Side-chain swaps in an antibody Fv directed at an anti-sigma factor antagonist

The target is the anti-sigma factor antagonist from Cytophagales.

Target sequence: MEVKFTEEEKNYIISIDGDLDASSSIKLDKVLAKAIGENRNPILVDCNCLDYISSPGIGVFTSHLQECESRNINLILYGMNDKVLKVFRILGLDEIIPITTTKDEAKSRAK

Starting Fv, numbered sequentially along each chain: VH: QVQLVQSGAEVKKPGASVKVSCKAFGYTSTYRRRHWVRQAPGQGLEWVGWILFYIGLTNYAQKFQGRVTMTRDTSISTAYMELSRLRSDDTAVYYCARNKGPLSVMAIWGQGTMVTVSS VL: DIQMTQSPSSVSASVGDRVTIACRASESTRGWLNWYQQRPGKAPQLLIYAASNLESGVPSRFSGSGSGTDFTLTINSLQPEDFATYYCQQISIFNSTFGGGTKLEIK

Computed backbone of the complex, before any changes:
């Protein structure tokens, strides 16, 4: 699993490639925590190449939500395949984490 | 159609605890957040907190932190709110409410449960 | 926590009147504001979500507007069933606060 980041104008983009399991979730957590600590806003998570997510992977996102809210950081996920998106919806996470289909929608929602 | 049915009225003494249940009926009833809201007689609405029903993640209003516990049993589509160390100003109707979606927050309400705290 | 101030606390009006109810937040809500109607002895009912979206089944005489800190609920051409108490509510992920309510009474 690879995690990369880029900047596009004011958008900080974290791209996930592969599976989010117990070991790979540690890497994503470090990148996300650093972006939040630097007050990056918005933070967009590119899930187009995210194949699978486990409970530890879900935990990475849920553990940072309160700090994002207190710092007024827009955390938005985009590009999930149907399988991953269904997991988020069944768990009700779409109610507390903004999820969009495309990068452009994520950028628009972040404004 | 989703319907929320709450447990019956309770009378408690100061210092006791109360546990109110909220059972959901209808399509796709299990995965949306449940909220709890109370209303003292003649007063306005006061948000108590929410539970993310399926995974059990909770969030409580500051005022209730340390006295409220929200749980659920996914097998019977039921959410619970327990309030401890009751005092007379906890006398209220306690409502559960459910979202219809990420924006349509607290769209569906239970009938309310009267909790009376008196010595 | 965001404080919500509703005004007026009560209003008297006649069937057919146009009524506006104001809600002010102590800081920006980012447009996450709902309006509820509560008839005596009943649970609240959602009217408007996300400032201006009409909930399914709510009559079109209800409308919401506003952004940031200032929001308004408007009822055009009051009907007998509209005499109730109205609440605004700010929503964030980890907090929610209701306004104090506005009681709408028949004149």

All structures and binding outcomes described here come from computation, and none has been measured.

1. VH Tyr54Met/VL Ile93Val leaves predicted affinity about the same. Methionine rests against target Leu91 as the tyrosine did. Valine keeps the isoleucine's contact with target Ile96 but loses its backbone hydrogen bond to target Glu69. The backbone bond from VL Phe94 to that glutamate also goes, as does a hydrogen bond from VL Arg30 to target Asn72. The contacts do not explain why these losses carry no net cost. The starting Fv remains the best design so far.

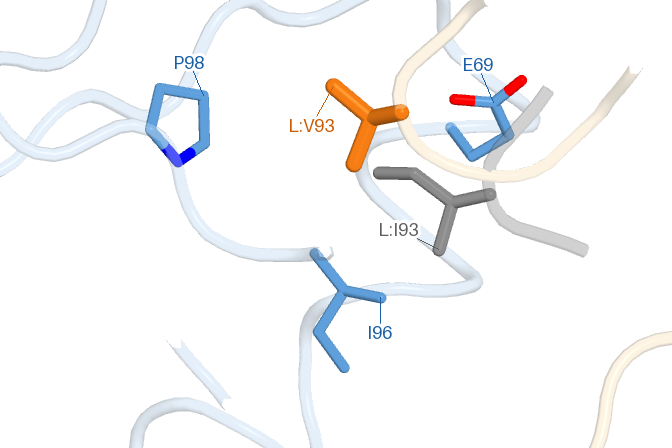
VL Ile93Val beside target Glu69, Ile96 and Pro98, with the old side chain in gray, the new one in orange and target residues in blue. In every panel, a dashed line is a polar contact in that particular model; the discussion ignores those that don't recur across predictions.

2. VH Asn99Ile/Pro102Leu is predicted to weaken binding and is dropped. VH Asn99 hydrogen-bonds to target Glu95 and lies against it, while VH Pro102 only grazes target Asp94 and Glu95. The candidate cannot be placed reliably on the target, so its contacts are unknown. Two larger nonpolar side chains may be a poor match for this acidic patch.

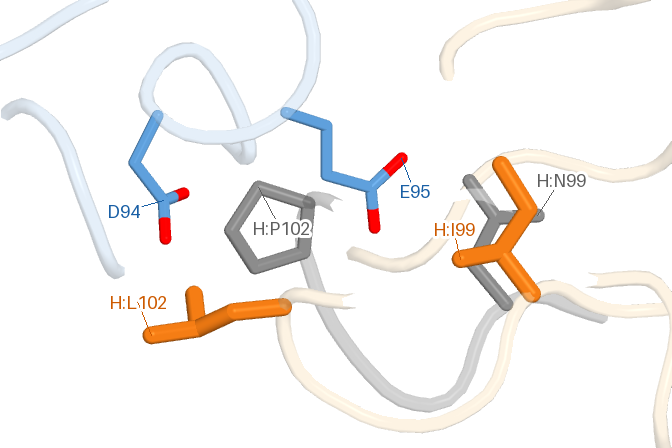
VH Asn99Ile/Pro102Leu beside target Asp94 and Glu95.

3. VH Pro102Leu/VL Asn95Gly ranks worse than the starting Fv. Both original residues make marginal contacts, the proline with target Asp94 and Glu95 and the asparagine with target Glu69, and no dependable model of the new complex emerges. Removing proline and introducing glycine both free the backbone, so looser CDR loops are a possible cause.

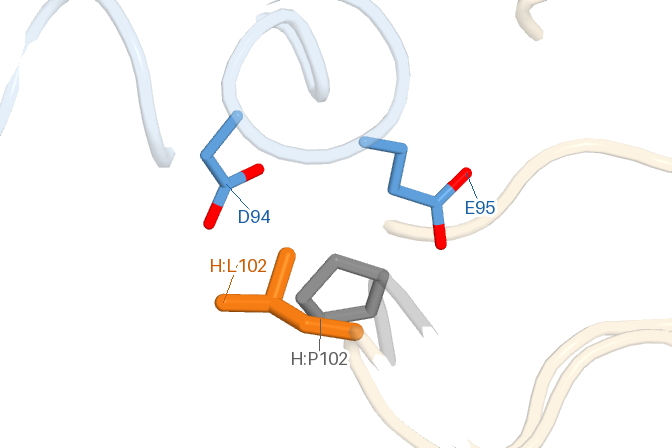
VH Pro102Leu near target Asp94 and Glu95.

4. With VH Arg32Glu/VL Arg30Leu, predicted affinity falls sharply. VH Arg32 forms salt bridges with target Asp94 and Glu95, and VL Arg30 hydrogen-bonds to target Asn72. The candidate's binding geometry is uncertain, but glutamate would be expected to repel the acidic pair, and a leucine side chain cannot form a hydrogen bond. Neither swap is kept.

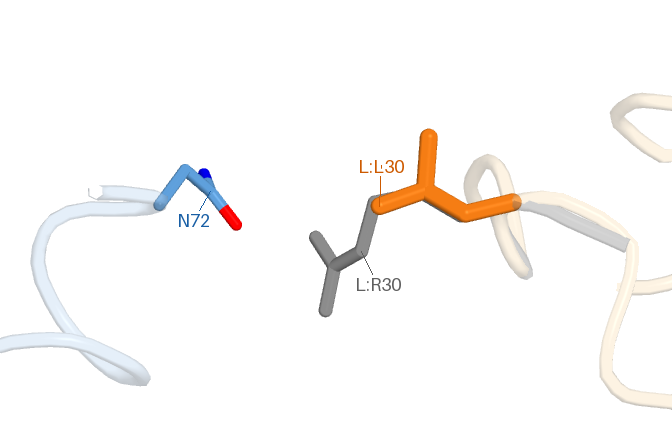
VL Arg30Leu near target Asn72, with the candidate superimposed on the earlier design's pose.

5. VH Tyr54Arg/Pro102Ser is predicted to diminish binding and is set aside. VH Tyr54 lies against target Leu91, and VH Pro102 sits at the edge of the acidic pair. No trustworthy placement shows what replaces these contacts. A charge facing leucine may be unfavorable, although losing the proline could also account for the result.

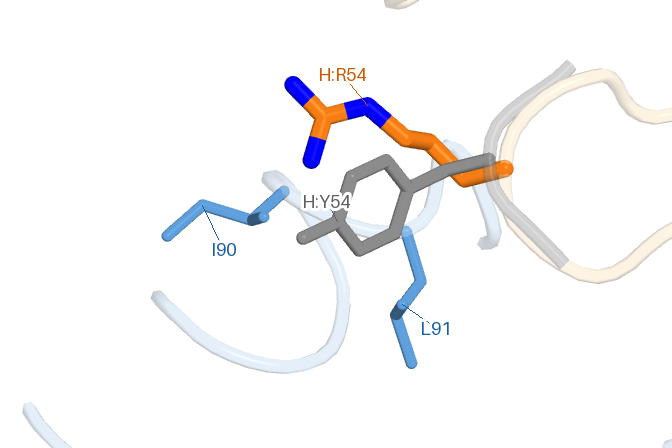
VH Tyr54Arg beside target Ile90 and Leu91.

6. VH Asn99Lys/Gly101Asn ranks about level with the starting Fv, which is retained. Lysine lies against target Glu95, but it loses the hydrogen bond and forms no salt bridge. VH Asn101 has no stable contact where glycine brushed the same glutamate. Elsewhere, VH Arg32 gains a hydrogen bond to the backbone of target Arg89, while VH Arg33 loses touch with target Ile96 and VL Arg30 with target Asn72. These changes may roughly cancel.

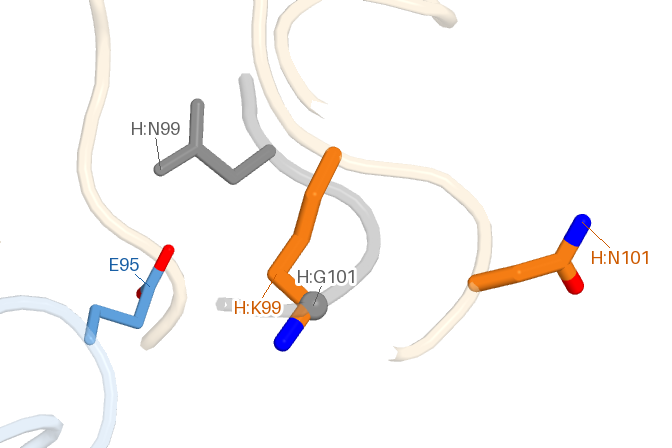
VH Asn99Lys/Gly101Asn beside target Glu95.

7. VH Asn99Arg/VL Ser92Arg is predicted to strengthen binding and becomes the best design so far. In CDR-H3, VH Arg99 trades the hydrogen bond to target Glu95 for a salt bridge with target Asp94, while still lying against the glutamate. In CDR-L3, where serine hydrogen-bonded to target Glu69, VL Arg92 packs against that residue and hydrogen-bonds to its backbone and to target Asn72. VH Arg32 also gains a bond to the backbone of target Arg89. Arginine's long reach and broad charged tip may achieve at VH position 99 what lysine did not, but either swap could supply the gain.

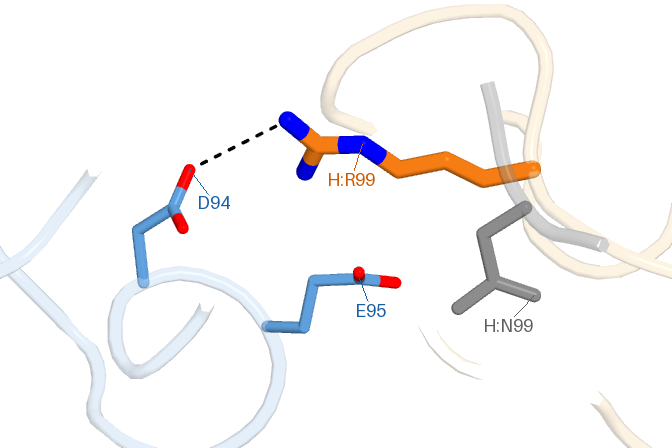
VH Asn99Arg beside target Asp94 and Glu95.

8. With VH Tyr54Met/VL Arg30Asn added to candidate 7, predicted affinity rises, and both swaps are carried forward. Methionine, flexible and nonpolar, preserves the CDR-H2 contact with target Leu91. VL Arg30, which in the parent model hydrogen-bonds to target Asn74, gives way to an asparagine with no lasting contact. No new interaction appears, so the contacts leave the improvement unexplained.

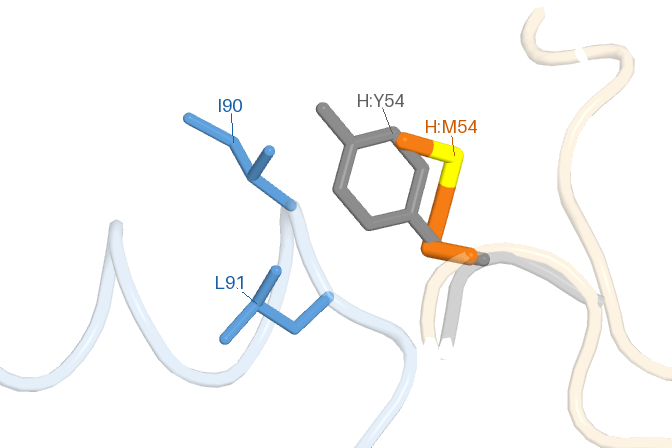
VH Tyr54Met beside target Ile90 and Leu91.

9. VH Arg99Ile/VL Ile93Val ranks far worse than candidate 8. Isoleucine cannot reproduce the salt bridge from VH Arg99 to target Asp94. Valine shortens VL Ile93, which meets target Ile96 and bonds through its backbone to target Glu69. The new complex is too uncertain to inspect, but disturbing two parts of the interface at once could explain the size of the drop.

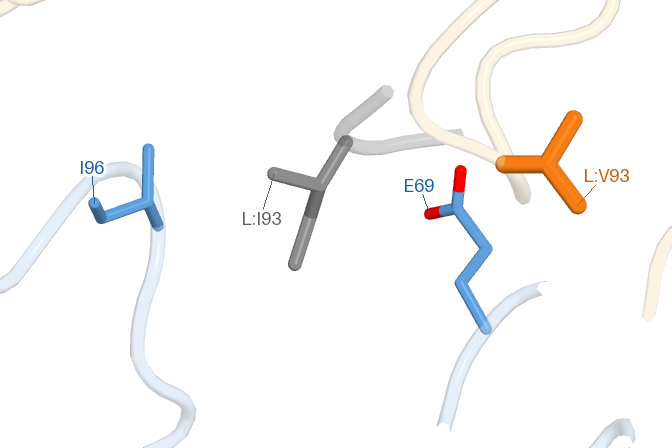
VL Ile93Val near target Glu69 and Ile96, with the candidate superimposed on the earlier design's pose.

10. VH Tyr31Ser/Leu103Glu is predicted to boost binding over candidate 8, making it the best design so far. Serine gives up the tyrosine's contact with target Ile90, and neither leucine nor glutamate at VH position 103 engages the target consistently. The contacts offer no reason for the gain, though they suggest that the aromatic contact from CDR-H1 is dispensable.

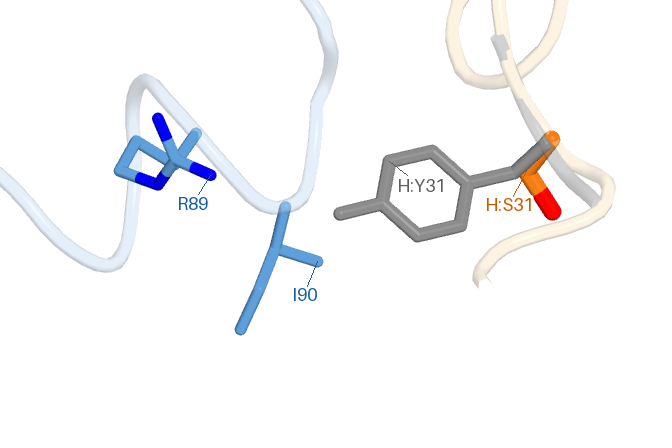
VH Tyr31Ser beside target Arg89 and Ile90.

11. For VH Asn59Glu/VL Ile93Thr, predicted affinity is much lower than for candidate 10. VH Asn59 only skims target Gln66, whereas VL Ile93 engages target Glu69 and Ile96. The candidate has no reliable bound arrangement. Threonine may be too small and polar to partner the target's isoleucine, and an added negative charge may be unwelcome near this acidic surface.

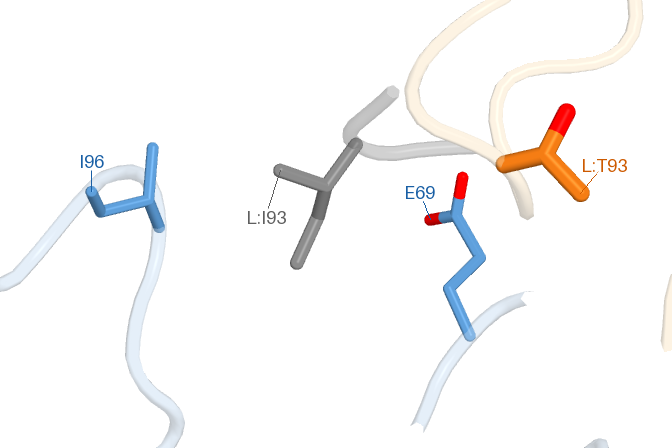
VL Ile93Thr near target Glu69 and Ile96, with the candidate superimposed on the earlier design's pose.

12. VH Met106Leu/VL Ile93Val is predicted to weaken binding greatly and is discarded. VH position 106 has no stable target contact before or after. Valine loses both the packing against target Ile96 and the backbone bond to target Glu69, which it now only brushes. Its neighbors loosen too: VL Arg92 and Asn95 lose their respective packing and backbone bond with that glutamate, and VL Phe94 leaves target Gln66. New contacts from VH Ser31 to target Ile90 and from VH Arg99 to target Glu95 apparently cannot offset a less well seated CDR-L3.

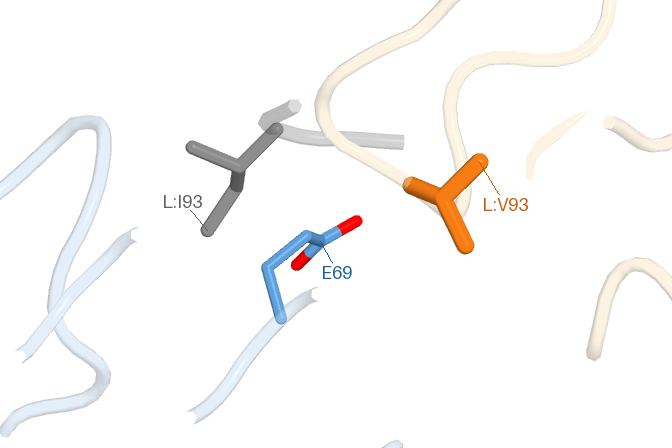
VL Ile93Val near target Glu69, with the earlier binder superimposed on the new pose.

13. VH Pro102Leu/VL Thr29Asp ranks worse than candidate 10. Neither original residue holds a steady contact in that design, and of the replacements only aspartate reaches the target, lightly, at Asn72. VH Arg99 gains a salt bridge with target Glu95, VL Asn30 a hydrogen bond to target Asn74, and VL Arg92 one to the backbone of target Glu69. These gains do not explain the decline, which might instead reflect the loss of proline's restraint on CDR-H3.

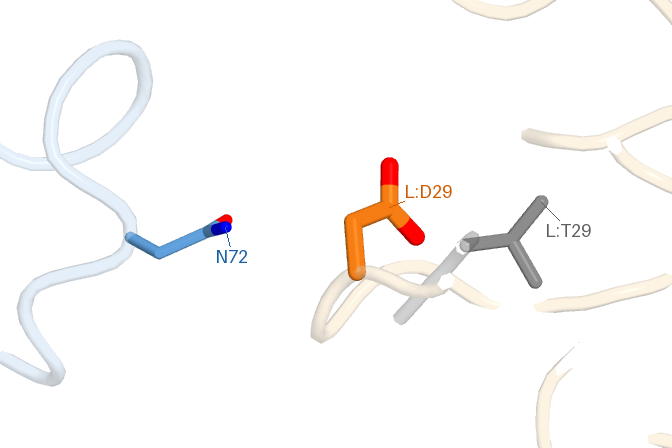
VL Thr29Asp near target Asn72.

14. With VL Asn53Thr/Ile93Val, predicted affinity falls, and candidate 10 stays in place. VL position 53 makes no consistent contact with either side chain. Valine again loses target Ile96 and the backbone bond to target Glu69, and its CDR-L3 neighbors shed the same contacts as in candidate 12. This time VL Phe94 reaches target Ile96, VH Leu52 meets target Leu93, and VH Asn59 hydrogen-bonds to target Gln66, which may soften the loss.

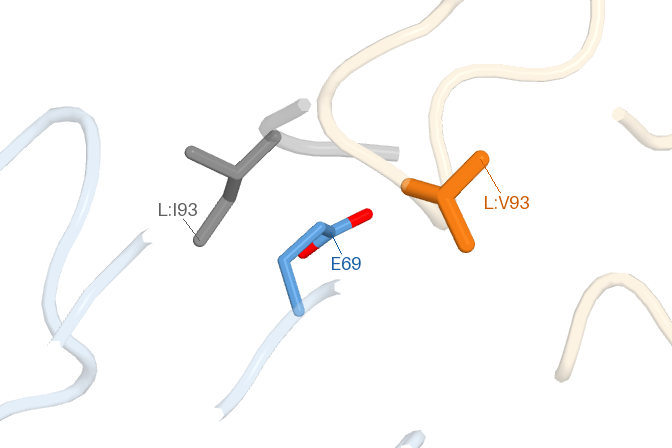
VL Ile93Val beside target Glu69, with the earlier binder overlaid on the new pose.

15. VH Arg99Ile/VL Thr29Asp is predicted to diminish binding and is not kept. Isoleucine loses the salt bridge with target Asp94 and the packing against target Glu95, while aspartate adds only a glancing contact with target Asn72. VH Glu103 now lies against target Glu95 and Pro98 and forms a salt bridge with target Arg109. These additions seem insufficient to replace the arginine's hold on the acidic pair.

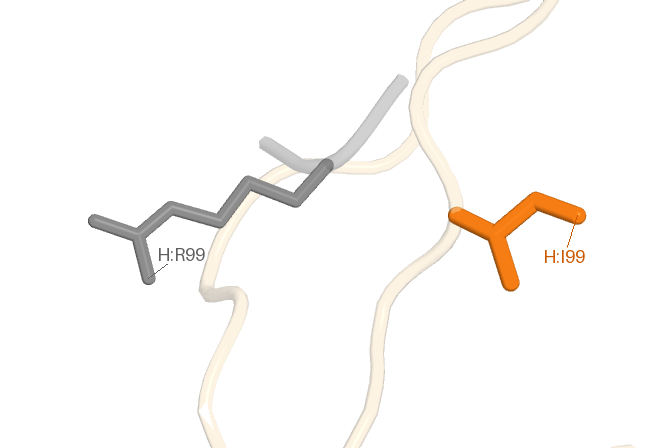
VH Arg99Ile, with the earlier binder superimposed on the new pose and no target residue near enough to be drawn.

16. For VH Arg32Tyr/VL Arg92Ser, predicted affinity is far lower than for candidate 10. Tyrosine still lies against target Glu95 but cannot keep the salt bridges to it and to target Asp94. Serine replaces packing against target Glu69 with a hydrogen bond, while VL Asn95 loses its backbone bond there. VH Arg99 also shifts its salt bridge from target Asp94 to Glu95. Together with candidate 4, this suggests that the charge at VH position 32 matters, although neither candidate isolates it.

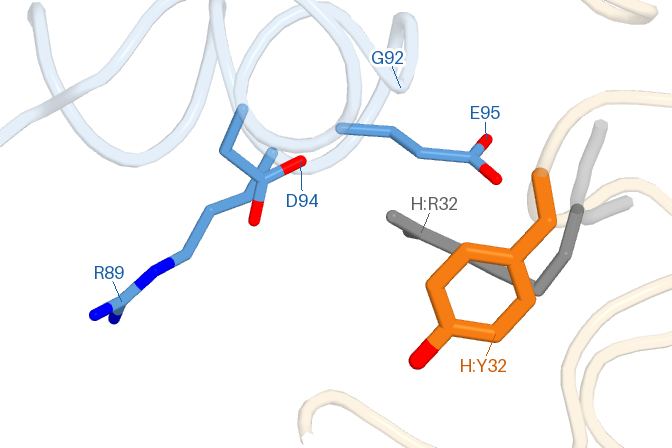
VH Arg32Tyr among target Arg89, Gly92, Asp94 and Glu95.

17. VH Pro102Leu/VL Ile93Val ranks far worse than the best design so far. Leucine, like the proline, has no stable target contact. Valine loses target Ile96 and the backbone bond to target Glu69, and VL Arg92 and Phe94 lose their packing against target Glu69 and Gln66, respectively. VH Arg99 again exchanges target Asp94 for Glu95 as its salt-bridge partner. The recurring CDR-L3 losses suggest that isoleucine's extra carbon helps position that loop.

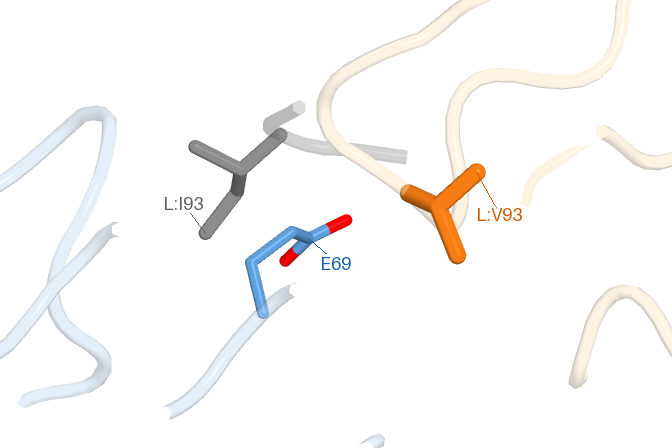
VL Ile93Val and target Glu69, with the earlier binder placed on the new pose.

Candidate 10 is the best design overall, and its predicted affinity is far higher than that of the starting Fv. It carries VH Tyr31Ser/Tyr54Met/Asn99Arg/Leu103Glu and VL Arg30Asn/Ser92Arg, and its interface is modelled with confidence.

Final Fv: VH: QVQLVQSGAEVKKPGASVKVSCKAFGYTSTSRRRHWVRQAPGQGLEWVGWILFMIGLTNYAQKFQGRVTMTRDTSISTAYMELSRLRSDDTAVYYCARRKGPESVMAIWGQGTMVTVSS VL: DIQMTQSPSSVSASVGDRVTIACRASESTNGWLNWYQQRPGKAPQLLIYAASNLESGVPSRFSGSGSGTDFTLTINSLQPEDFATYYCQQIRIFNSTFGGGTKLEIK

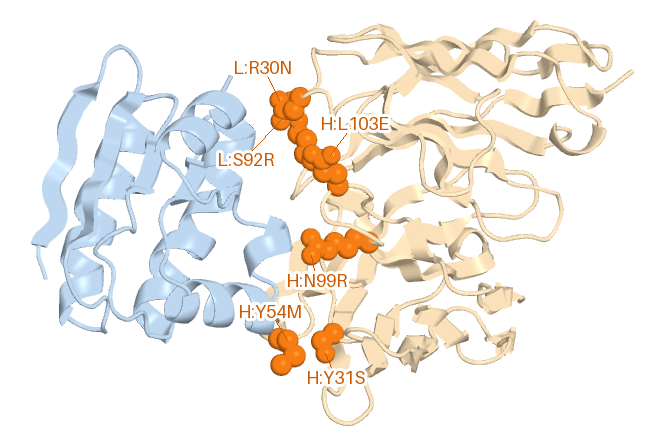
The whole final complex, with the target in pale blue, the binder in pale orange and side chains that differ from the start as orange spheres.

The predictions favor a binder that meets target Asp94 and Glu95 with arginines at VH positions 32, 33 and 99. Beside this charged center they favor nonpolar side chains in CDR-H2, with VH Trp50 and Leu52 against target Ile96, and VH Met54 and Ile55 against target Leu91. In CDR-L3, the backbones of VL Ile93, Phe94 and Asn95 hydrogen-bond to target Glu69, with VL Arg92 lying alongside it. Bulky nonpolar side chains suit the middle of this loop, where VL Ile93 covers target Ile96 and VL Phe94 rests on target Leu65 and Gln66.

Because every candidate carries two swaps, advice on single positions is an inference. The predictions disfavor glutamate or tyrosine at VH position 32, isoleucine at VH position 99, and replacement of VH Pro102 despite its scant contact. They also disfavor shortening VL Ile93, which breaks even only once, alongside VH Tyr54Met in the starting Fv. They tolerate losing the contacts of VH Tyr31 and VL Arg30 when the arginines on the acidic pair, the nonpolar packing and the backbone bonds to target Glu69 stay in place.